A leucine followed by a proline sits in a loop near the C-terminus of the target, a SnoaL-like domain-containing protein from Actinomycetes. It forms part of the site facing an 84-residue helical minibinder.

Target sequence: MSEAREIMDQMTAAMASKDLAALAACYAEDAVAVTPDQGELRGRDAIRSYMSQLTEAFPDAVYGSLERNEVGSVAIDEGYFIGTHTGQMHTPSGGIVPPTGRQLRLRSCDVARAEDGLITSHHFYWDQLDFMMQLGLLPEPDPGTL

Starting binder: MKSFEELIDDLDPDDPEDWSELLEEAQENGLGYRAFEELRKRGIRVTLAQALNLLMAYAEKTGDQELYRAYVESLVEYFKQLRR

Folding the sequences together gives this model.
Amino acid sequence: MSEAREIMDQMTAAMASKDLAALAACYAEDAVAVTPDQGELRGRDAIRSYMSQLTEAFPDAVYGSLERNEVGSVAIDEGYFIGTHTGQMHTPSGGIVPPTGRQLRLRSCDVARAEDGLITSHHFYWDQLDFMMQLGLLPEPDPGTL
Amino acid sequence: MKSFEELIDDLDPDDPEDWSELLEEAQENGLGYRAFEELRKRGIRVTLAQALNLLMAYAEKTGDQELYRAYVESLVEYFKQLRR
Repeated sequence: MSEAREIMDQMTAAMASKDLAALAACYAEDAVAVTPDQGELRGRDAIRSYMSQLTEAFPDAVYGSLERNEVGSVAIDEGYFIGTHTGQMHTPSGGIVPPTGRQLRLRSCDVARAEDGLITSHHFYWDQLDFMMQLGLLPEPDPGTL
Repeated sequence: MKSFEELIDDLDPDDPEDWSELLEEAQENGLGYRAFEELRKRGIRVTLAQALNLLMAYAEKTGDQELYRAYVESLVEYFKQLRR
């Protein structure tokens, strides 16, 4: 098992247990993440904050793994982000989305590069339209105007 | 001249000209919401930006200013994310 596979599995376990200190320790201090909803996140602290917001919005979140792969220093996880939107969710502009109560089952892929036993790059992939539609966040016309 | 259904049937999702033609037809005839629903029903991948443009066309044509603003705000927020 590669260093990338090991540290990616540790990060996933820390996220599942909501252990944000352990989660942050999986990332290099200058690690970079790229996300569909917030763009580029530079540094361990930014990534920790992002992950904290995910656990706040979806306190019961789990990752349903379909496939775990590794190539050299890269680990690749395909699966589903699964949770219930029971906490507050933050927008990039600083707004608050109150809990919708909706269940999310979001097909995702995570690509992480590791160096010296720490994640230096983590790319998150999912369909942002699907995310908004599952949570009922896409504005809808009144049924009577259709 | 292509009909609405022909524009949907012939749409290449990666061709900006096909999207332009569909959006223009949707704007002129108030078909933005219908276009959005038909594309999703047929399993055609629609990005968030593409969906919002169709839905804005619907809201503009129907004169629902509050809904139009909501879609515009969603689109602005989406593009702010791309700048990070």

That leucine is target Leu138, and a neighbouring target helix presents Leu129, Met132 and Met133. All structures and binding outcomes here are computed, and none has been measured. Each round mutates the template, meaning the best binder so far.

## Round 1

Q: Briefly, what does p.Tyr33Phe + p.Glu77Trp do to predicted binding?

A: It impairs it severely. In the template, Tyr33 rests against target Pro141 and Leu146, while binder Glu77 hydrogen-bonds to target Ser93. The variant cannot be placed reliably. Tryptophan may suit that polar contact poorly, but the mutations come together, so neither can be singled out.

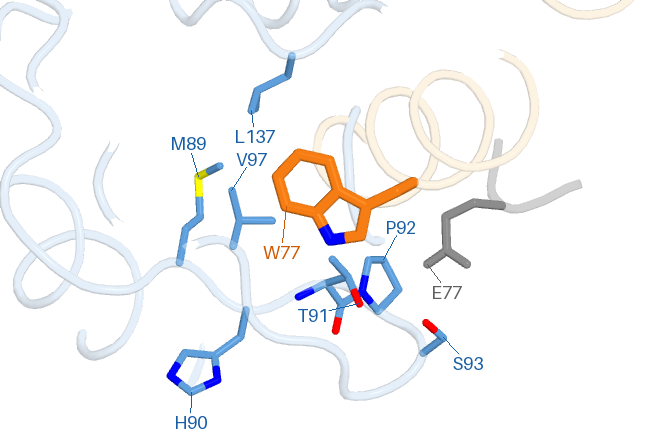
Binder p.Glu77Trp, with the old side chain gray, the new one orange, and target residues including Thr91, Pro92 and Ser93 blue. The close-ups each come from a single predicted structure, whose polar contacts are dashed; the text goes by what most predictions agree on, which may be fewer bonds.

## Round 2

Q: Is p.Leu55Gly + p.Gln81Glu predicted to strengthen or weaken binding?

A: To weaken it greatly, leaving no dependable bound structure. Binder Leu55 normally meets target Leu138, and binder Gln81 hydrogen-bonds to the backbone of target Asp37. Removing a hydrophobic side chain could hurt, as could placing a negative charge beside an aspartate. The starting binder remains the template.

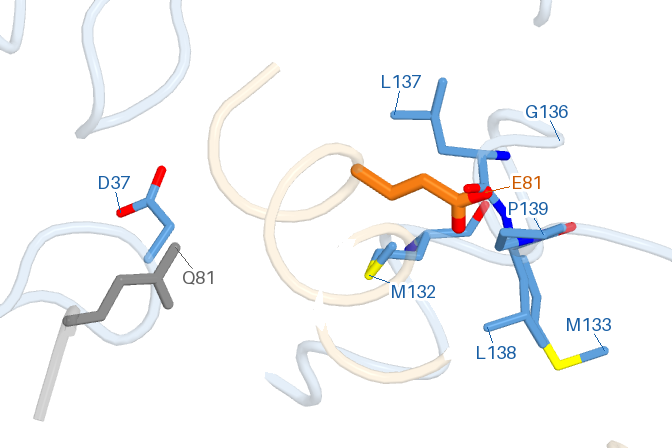
Binder p.Gln81Glu, shown with target residues including Asp37, Leu137 and Leu138.

## Round 3

Q: Does p.Tyr78Phe do anything to predicted binding at all?

A: Yes, it strengthens it, and this variant becomes the template. Binder Tyr78 has no consistent partner, whereas Phe78 nestles against target Thr91, Met132 and Leu137. Losing the hydroxyl probably makes the ring easier to bury in this largely nonpolar patch. Binder Glu77 also trades its hydrogen bond to the backbone of target Ser93 for one to target Thr91.

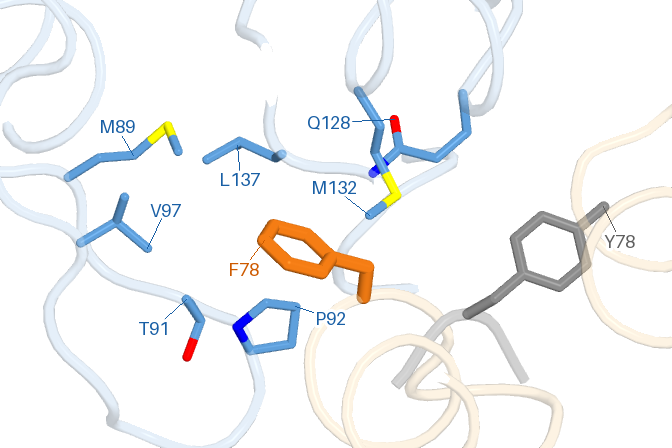
Binder p.Tyr78Phe among target Thr91, Pro92, Met132 and Leu137.

## Round 4

Q: Would ordering p.Tyr71Met + p.Phe79Glu be expected to give me a better binder than I have now?

A: No, the prediction is a far worse one. The template's Tyr71 lies against target Pro139 and hydrogen-bonds to its backbone, which a methionine side chain cannot do. Binder Phe79 only grazes target Asp37, but glutamate there might be repelled. With the variant's placement uncertain, both explanations stay open.

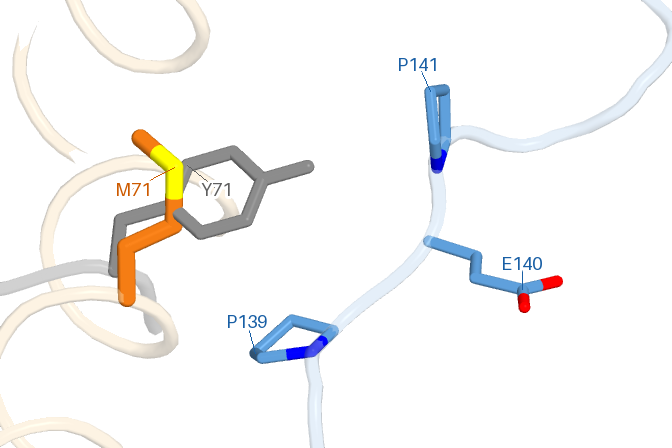
Binder p.Tyr71Met beside target Pro139, Glu140 and Pro141.

## Round 5

Q: After p.Tyr33Phe + p.Val46Leu, is the binder predicted to be worse than the template?

A: No, it is modelled to bind about the same, and the template stays. Binder Phe33 keeps the contacts with target Pro141 and Leu146, and binder Leu46 meets target Leu129 as valine does. This points suspicion at p.Glu77Trp in round 1, although the template has since changed.

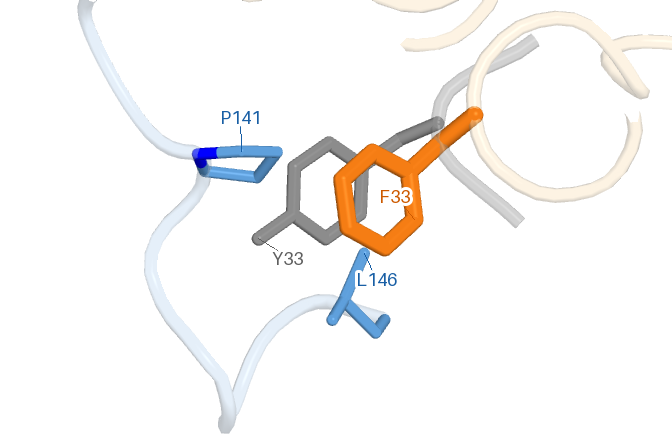
Binder p.Tyr33Phe with target Pro141 and Leu146.

## Round 6

Q: Is predicted binding preserved in the p.Leu55Gly variant?

A: No, it is sharply reduced, and no convincing complex emerges. Glycine has no side chain to replace binder Leu55 against target Leu138, and it may also loosen its helix. This mutation alone could therefore account for round 2.

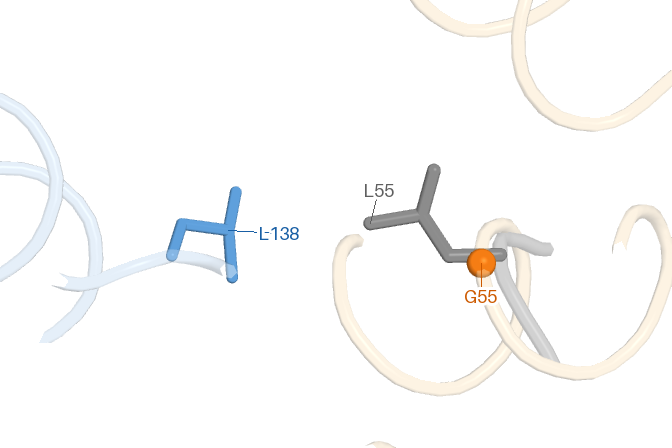
Binder p.Leu55Gly opposite target Leu138.

## Round 7

Q: In short, how does p.Phe36Met affect computed binding?

A: It impairs it badly. Binder Phe36 lies against target Met133 and Leu138, whereas the variant has no trustworthy fit. Methionine is hydrophobic too, so the position seems to need the breadth and rigidity of a ring.

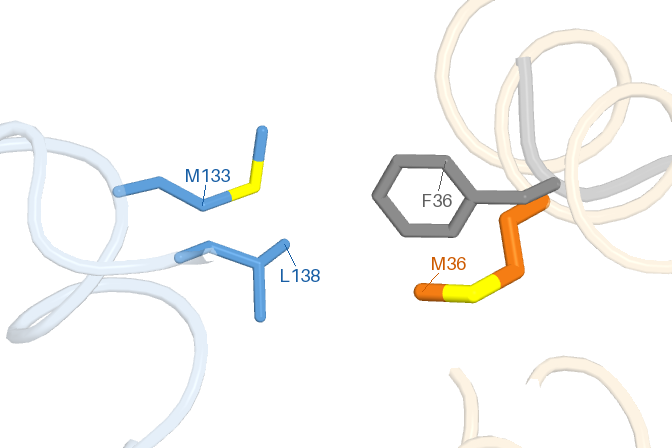
Binder p.Phe36Met near target Met133 and Leu138.

## Round 8

Q: Should we expect p.Leu48Ser + p.Tyr58Leu to strengthen or weaken binding?

A: It is predicted to weaken it greatly, with the bound arrangement unresolved. The template's Leu48 touches target Gln128, Leu129 and Met132. Its Tyr58 contacts target Pro141 and Leu146 and hydrogen-bonds to the backbone of target Thr145. Serine gives up nonpolar bulk and leucine gives up the ring and hydroxyl, so either could be responsible.

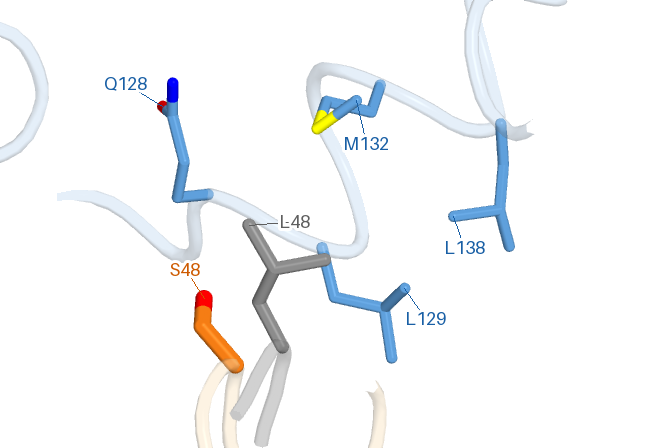
Binder p.Leu48Ser facing target Gln128, Leu129 and Met132.

## Round 9

Q: Does p.Leu48Ala make any difference to modelled binding?

A: Yes, it weakens it drastically, and the binder's position becomes uncertain. Alanine suits helices, so the likelier problem is reach: a methyl group cannot cover target Leu129 and Met132 as binder Leu48 does.

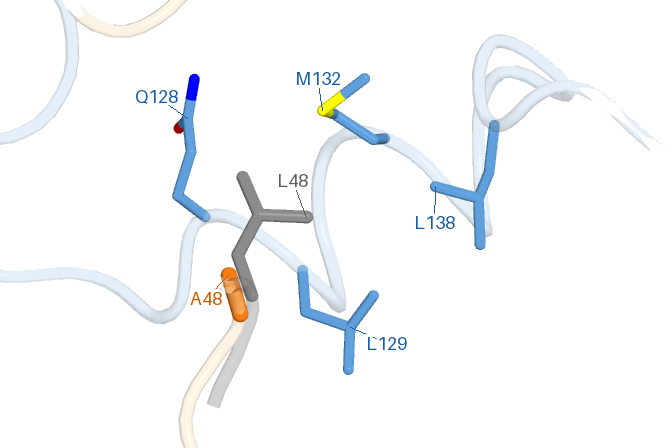
Binder p.Leu48Ala with target Gln128, Leu129, Met132 and Leu138.

## Round 10

Q: If I order p.Tyr58Leu + p.Val76Leu, should I expect a better binder?

A: No, expect a much worse one, without a credible docked structure. Binder Val76 only brushes target Ser93, while binder Tyr58 supplies both packing and a hydrogen bond along the target's tail. Losing the tyrosine is the more plausible cause, though the pair does not isolate it.

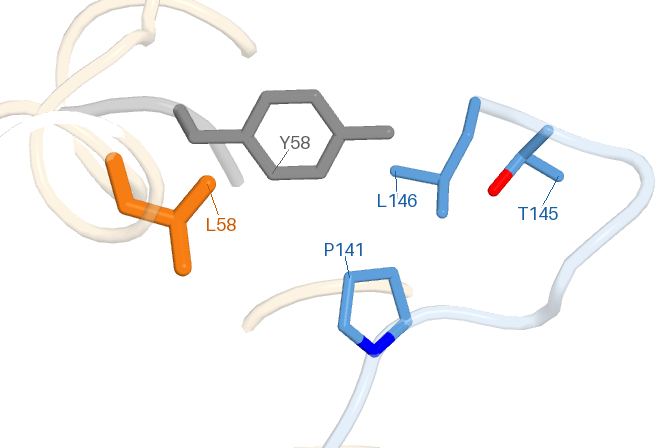
Binder p.Tyr58Leu beside target Pro141, Thr145 and Leu146.

## Round 11

Q: Does p.Ser74Ile leave a worse predicted binder than the template?

A: No, it is predicted to bind better, and it joins Phe78 in the template. Binder Ser74 scarcely reaches target Met132 and Pro139, while Ile74 sits against both. A larger side chain apparently fills spare room. The gain comes even though binder Phe78 loses contact with target Thr91, and binder Lys80 with target Gln38.

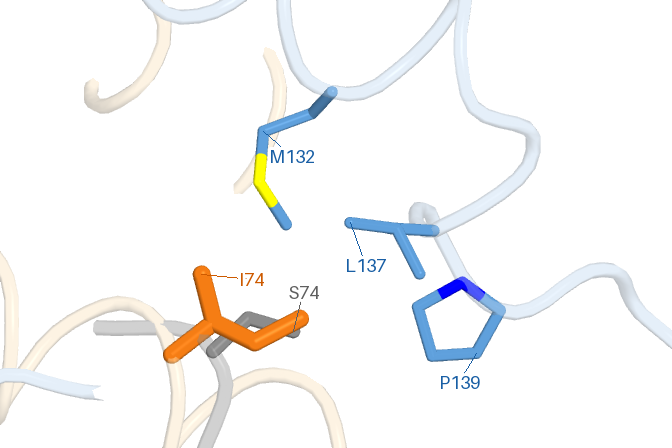
Binder p.Ser74Ile among target Met132, Leu137 and Pro139.

## Round 12

Q: Does computed binding hold up in the p.Thr47Trp variant?

A: No, it falls steeply, and no reliable complex is found. Binder Thr47 makes only glancing contact with target Leu129, which hardly explains the drop. A bulky ring may crowd the interface or disturb the loop leading into binder Leu48.

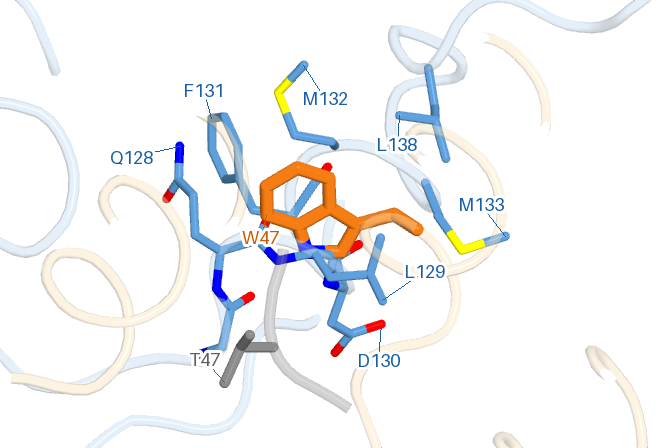
Binder p.Thr47Trp near target Asp127, Gln128, Leu129 and Asp130.

## Round 13

Q: Briefly, what does p.Leu48Pro mean for predicted binding?

A: It impairs it heavily, leaving the binder without a clear placement. Like serine and alanine, proline probably cannot match leucine's coverage of target Gln128, Leu129 and Met132. It also constrains the backbone.

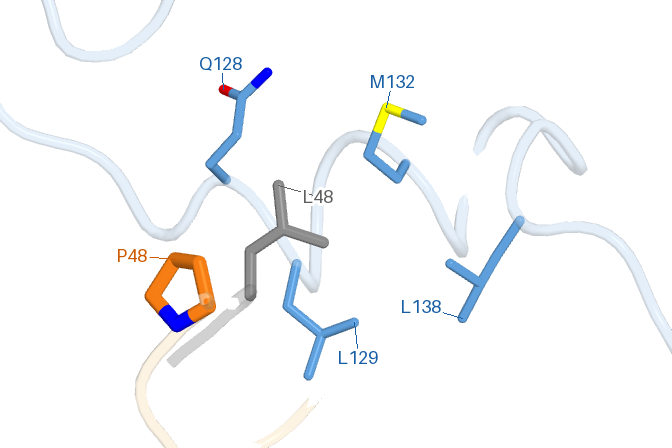
Binder p.Leu48Pro opposite target Gln128, Leu129 and Met132.

## Round 14

Q: Is p.Tyr33Gln + p.Gln81Ala modelled to tighten or loosen binding?

A: To loosen it a great deal. The template's Tyr33 lays a ring against the target's tail, and its Gln81 touches target Asp37 and Pro92. Both replacements offer less surface for packing, but the variant's structure is too uncertain to show which matters.

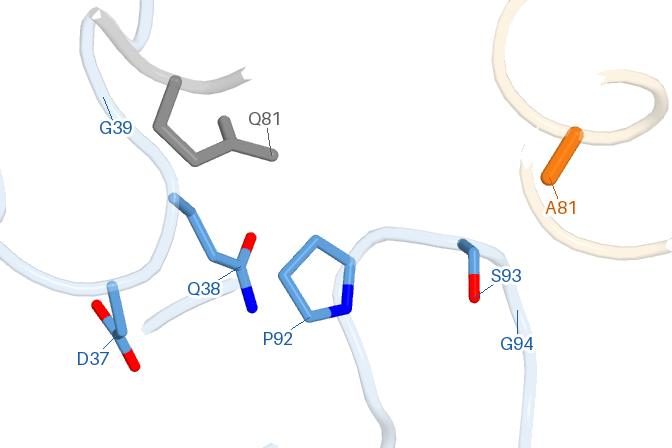
Binder p.Gln81Ala with target Asp37, Gln38 and Pro92.

## Round 15

Q: Does p.Arg83Met change predicted binding at all?

A: Not really, it is neutral, and the template keeps Arg83. Neither side chain holds a lasting contact with the target from this loop at the binder's end, which is presumably why the charge matters little.

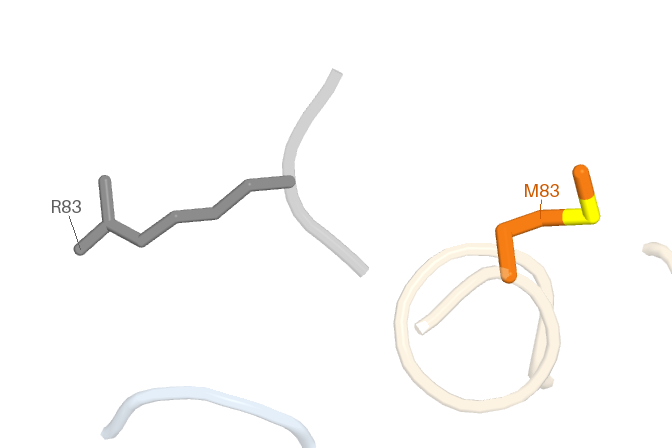
Binder p.Arg83Met, with no target residue close enough to draw.

## Round 16

Q: Would an order for p.Ile74Arg + p.Lys80Pro bring me a better predicted binder?

A: Yes, a better one, and both mutations enter the template. Binder Arg74 keeps isoleucine's contact with target Met132 and exchanges target Pro139 for Leu137, also hydrogen-bonding to that leucine's backbone. Arginine can do both because it has a long nonpolar stem and a polar tip. Binder Pro80 settles against target Pro92 and Ser93, where Lys80 has no stable partner.

Elsewhere, binder Leu52 reaches target Leu138, and binder Glu77 now bonds to target Ser93 through its own backbone instead of its side chain. The credit cannot be divided between the mutations.

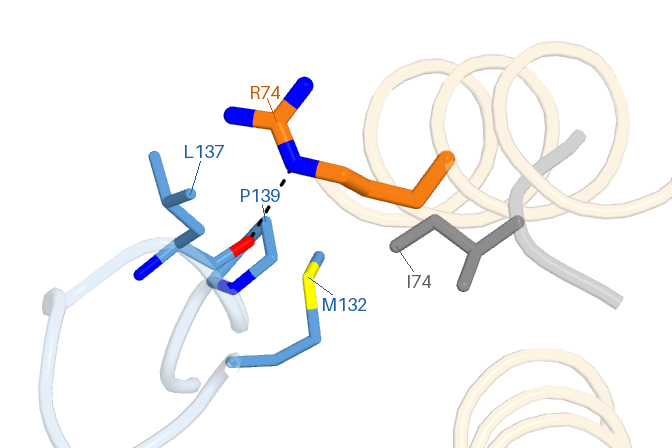
Binder p.Ile74Arg beside target Met132, Leu137 and Pro139.

## Round 17

Q: With p.Tyr58Thr, is the binder expected to be worse than the template?

A: Yes, its predicted binding is far worse. Binder Thr58 still touches target Pro141 but loses tyrosine's hydrogen bond to the backbone of target Thr145, probably for lack of reach. The interface also shifts: binder Tyr33 and Glu37 pick up target Met133, while binder Val46 and Leu48 let go of target Leu129.

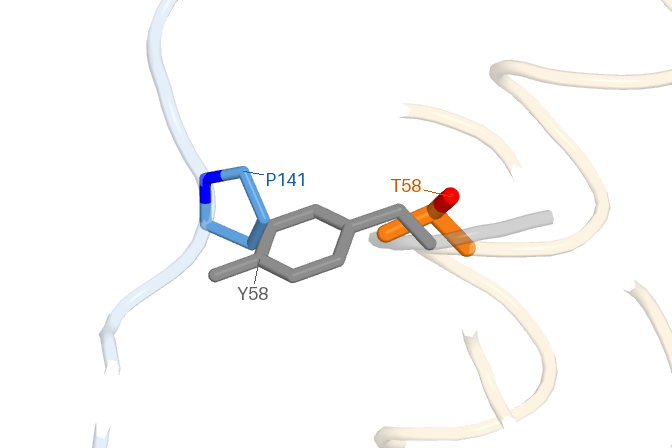
Binder p.Tyr58Thr next to target Pro141.

## Round 18

Q: Is modelled binding preserved with p.Tyr33Gln + p.Thr47Tyr?

A: No, it is greatly reduced. Binder Gln33 retains the contact with target Pro141 and even adds a hydrogen bond to target Thr145. Binder Thr47 skims target Leu129, whereas Tyr47 has no regular partner. These contacts do not explain the loss, though round 12 suggests that position 47 tolerates large rings poorly.

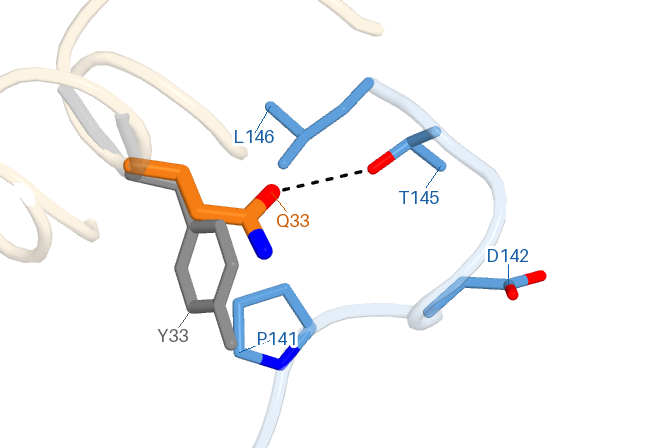
Binder p.Tyr33Gln with target Pro141, Asp142, Thr145 and Leu146.

## Round 19

Q: In brief, how does p.Arg45Lys + p.Leu55Arg affect predicted binding?

A: It impairs it severely, with no well-defined complex. Binder Arg45 forms a salt bridge with target Asp127 in the starting design but has no persistent contact in this template. The likelier cause, though not isolated, is the charge replacing binder Leu55 against nonpolar target Leu138.

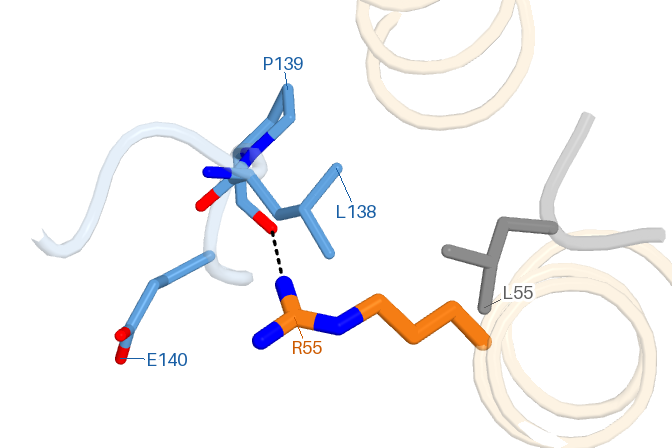
Binder p.Leu55Arg near target Leu138, Pro139 and Glu140.

## The design and its target

The best design is the round 16 variant. It differs from the start by p.Ser74Arg + p.Tyr78Phe + p.Lys80Pro and is predicted to bind far better, in a confidently modelled complex.

Final binder: MKSFEELIDDLDPDDPEDWSELLEEAQENGLGYRAFEELRKRGIRVTLAQALNLLMAYAEKTGDQELYRAYVERLVEFFPQLRR

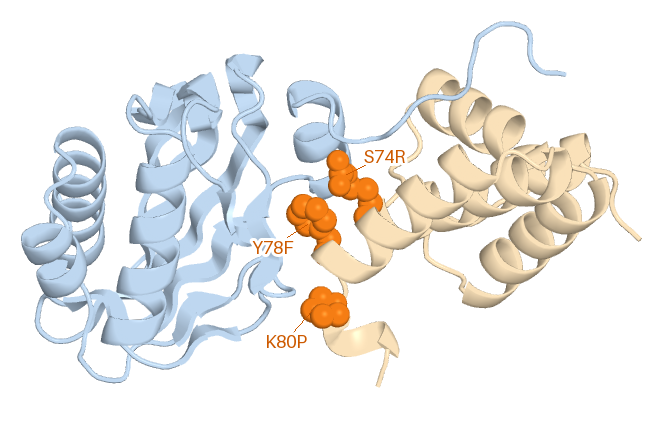
The whole final complex, with the target pale blue, the binder pale orange and the side chains that differ from the start as orange spheres.

The predictions favor well-fitted hydrophobic side chains over target Leu129, Met132, Met133 and Leu138. On the binder, that means phenylalanine at 36 and 78 and leucine at 48 and 55. Around this core, they favor side chains long enough to combine packing with a hydrogen bond to the target's loop backbone. Binder Tyr58 is the clearest case, while Tyr71 and Arg74 are supported by paired mutations, as is Pro80 against target Pro92 and Ser93. Even without a hydrogen bond, binder position 74 does better with isoleucine than with serine.

The predictions argue against shrinking binder Leu48, Leu55 or Tyr58, swapping the ring of Phe36 for a flexible chain, or putting a large aromatic at 47. Less certainly, because the evidence comes from pairs, they also discourage glutamine at 33, a charge at 55 and tryptophan at 77.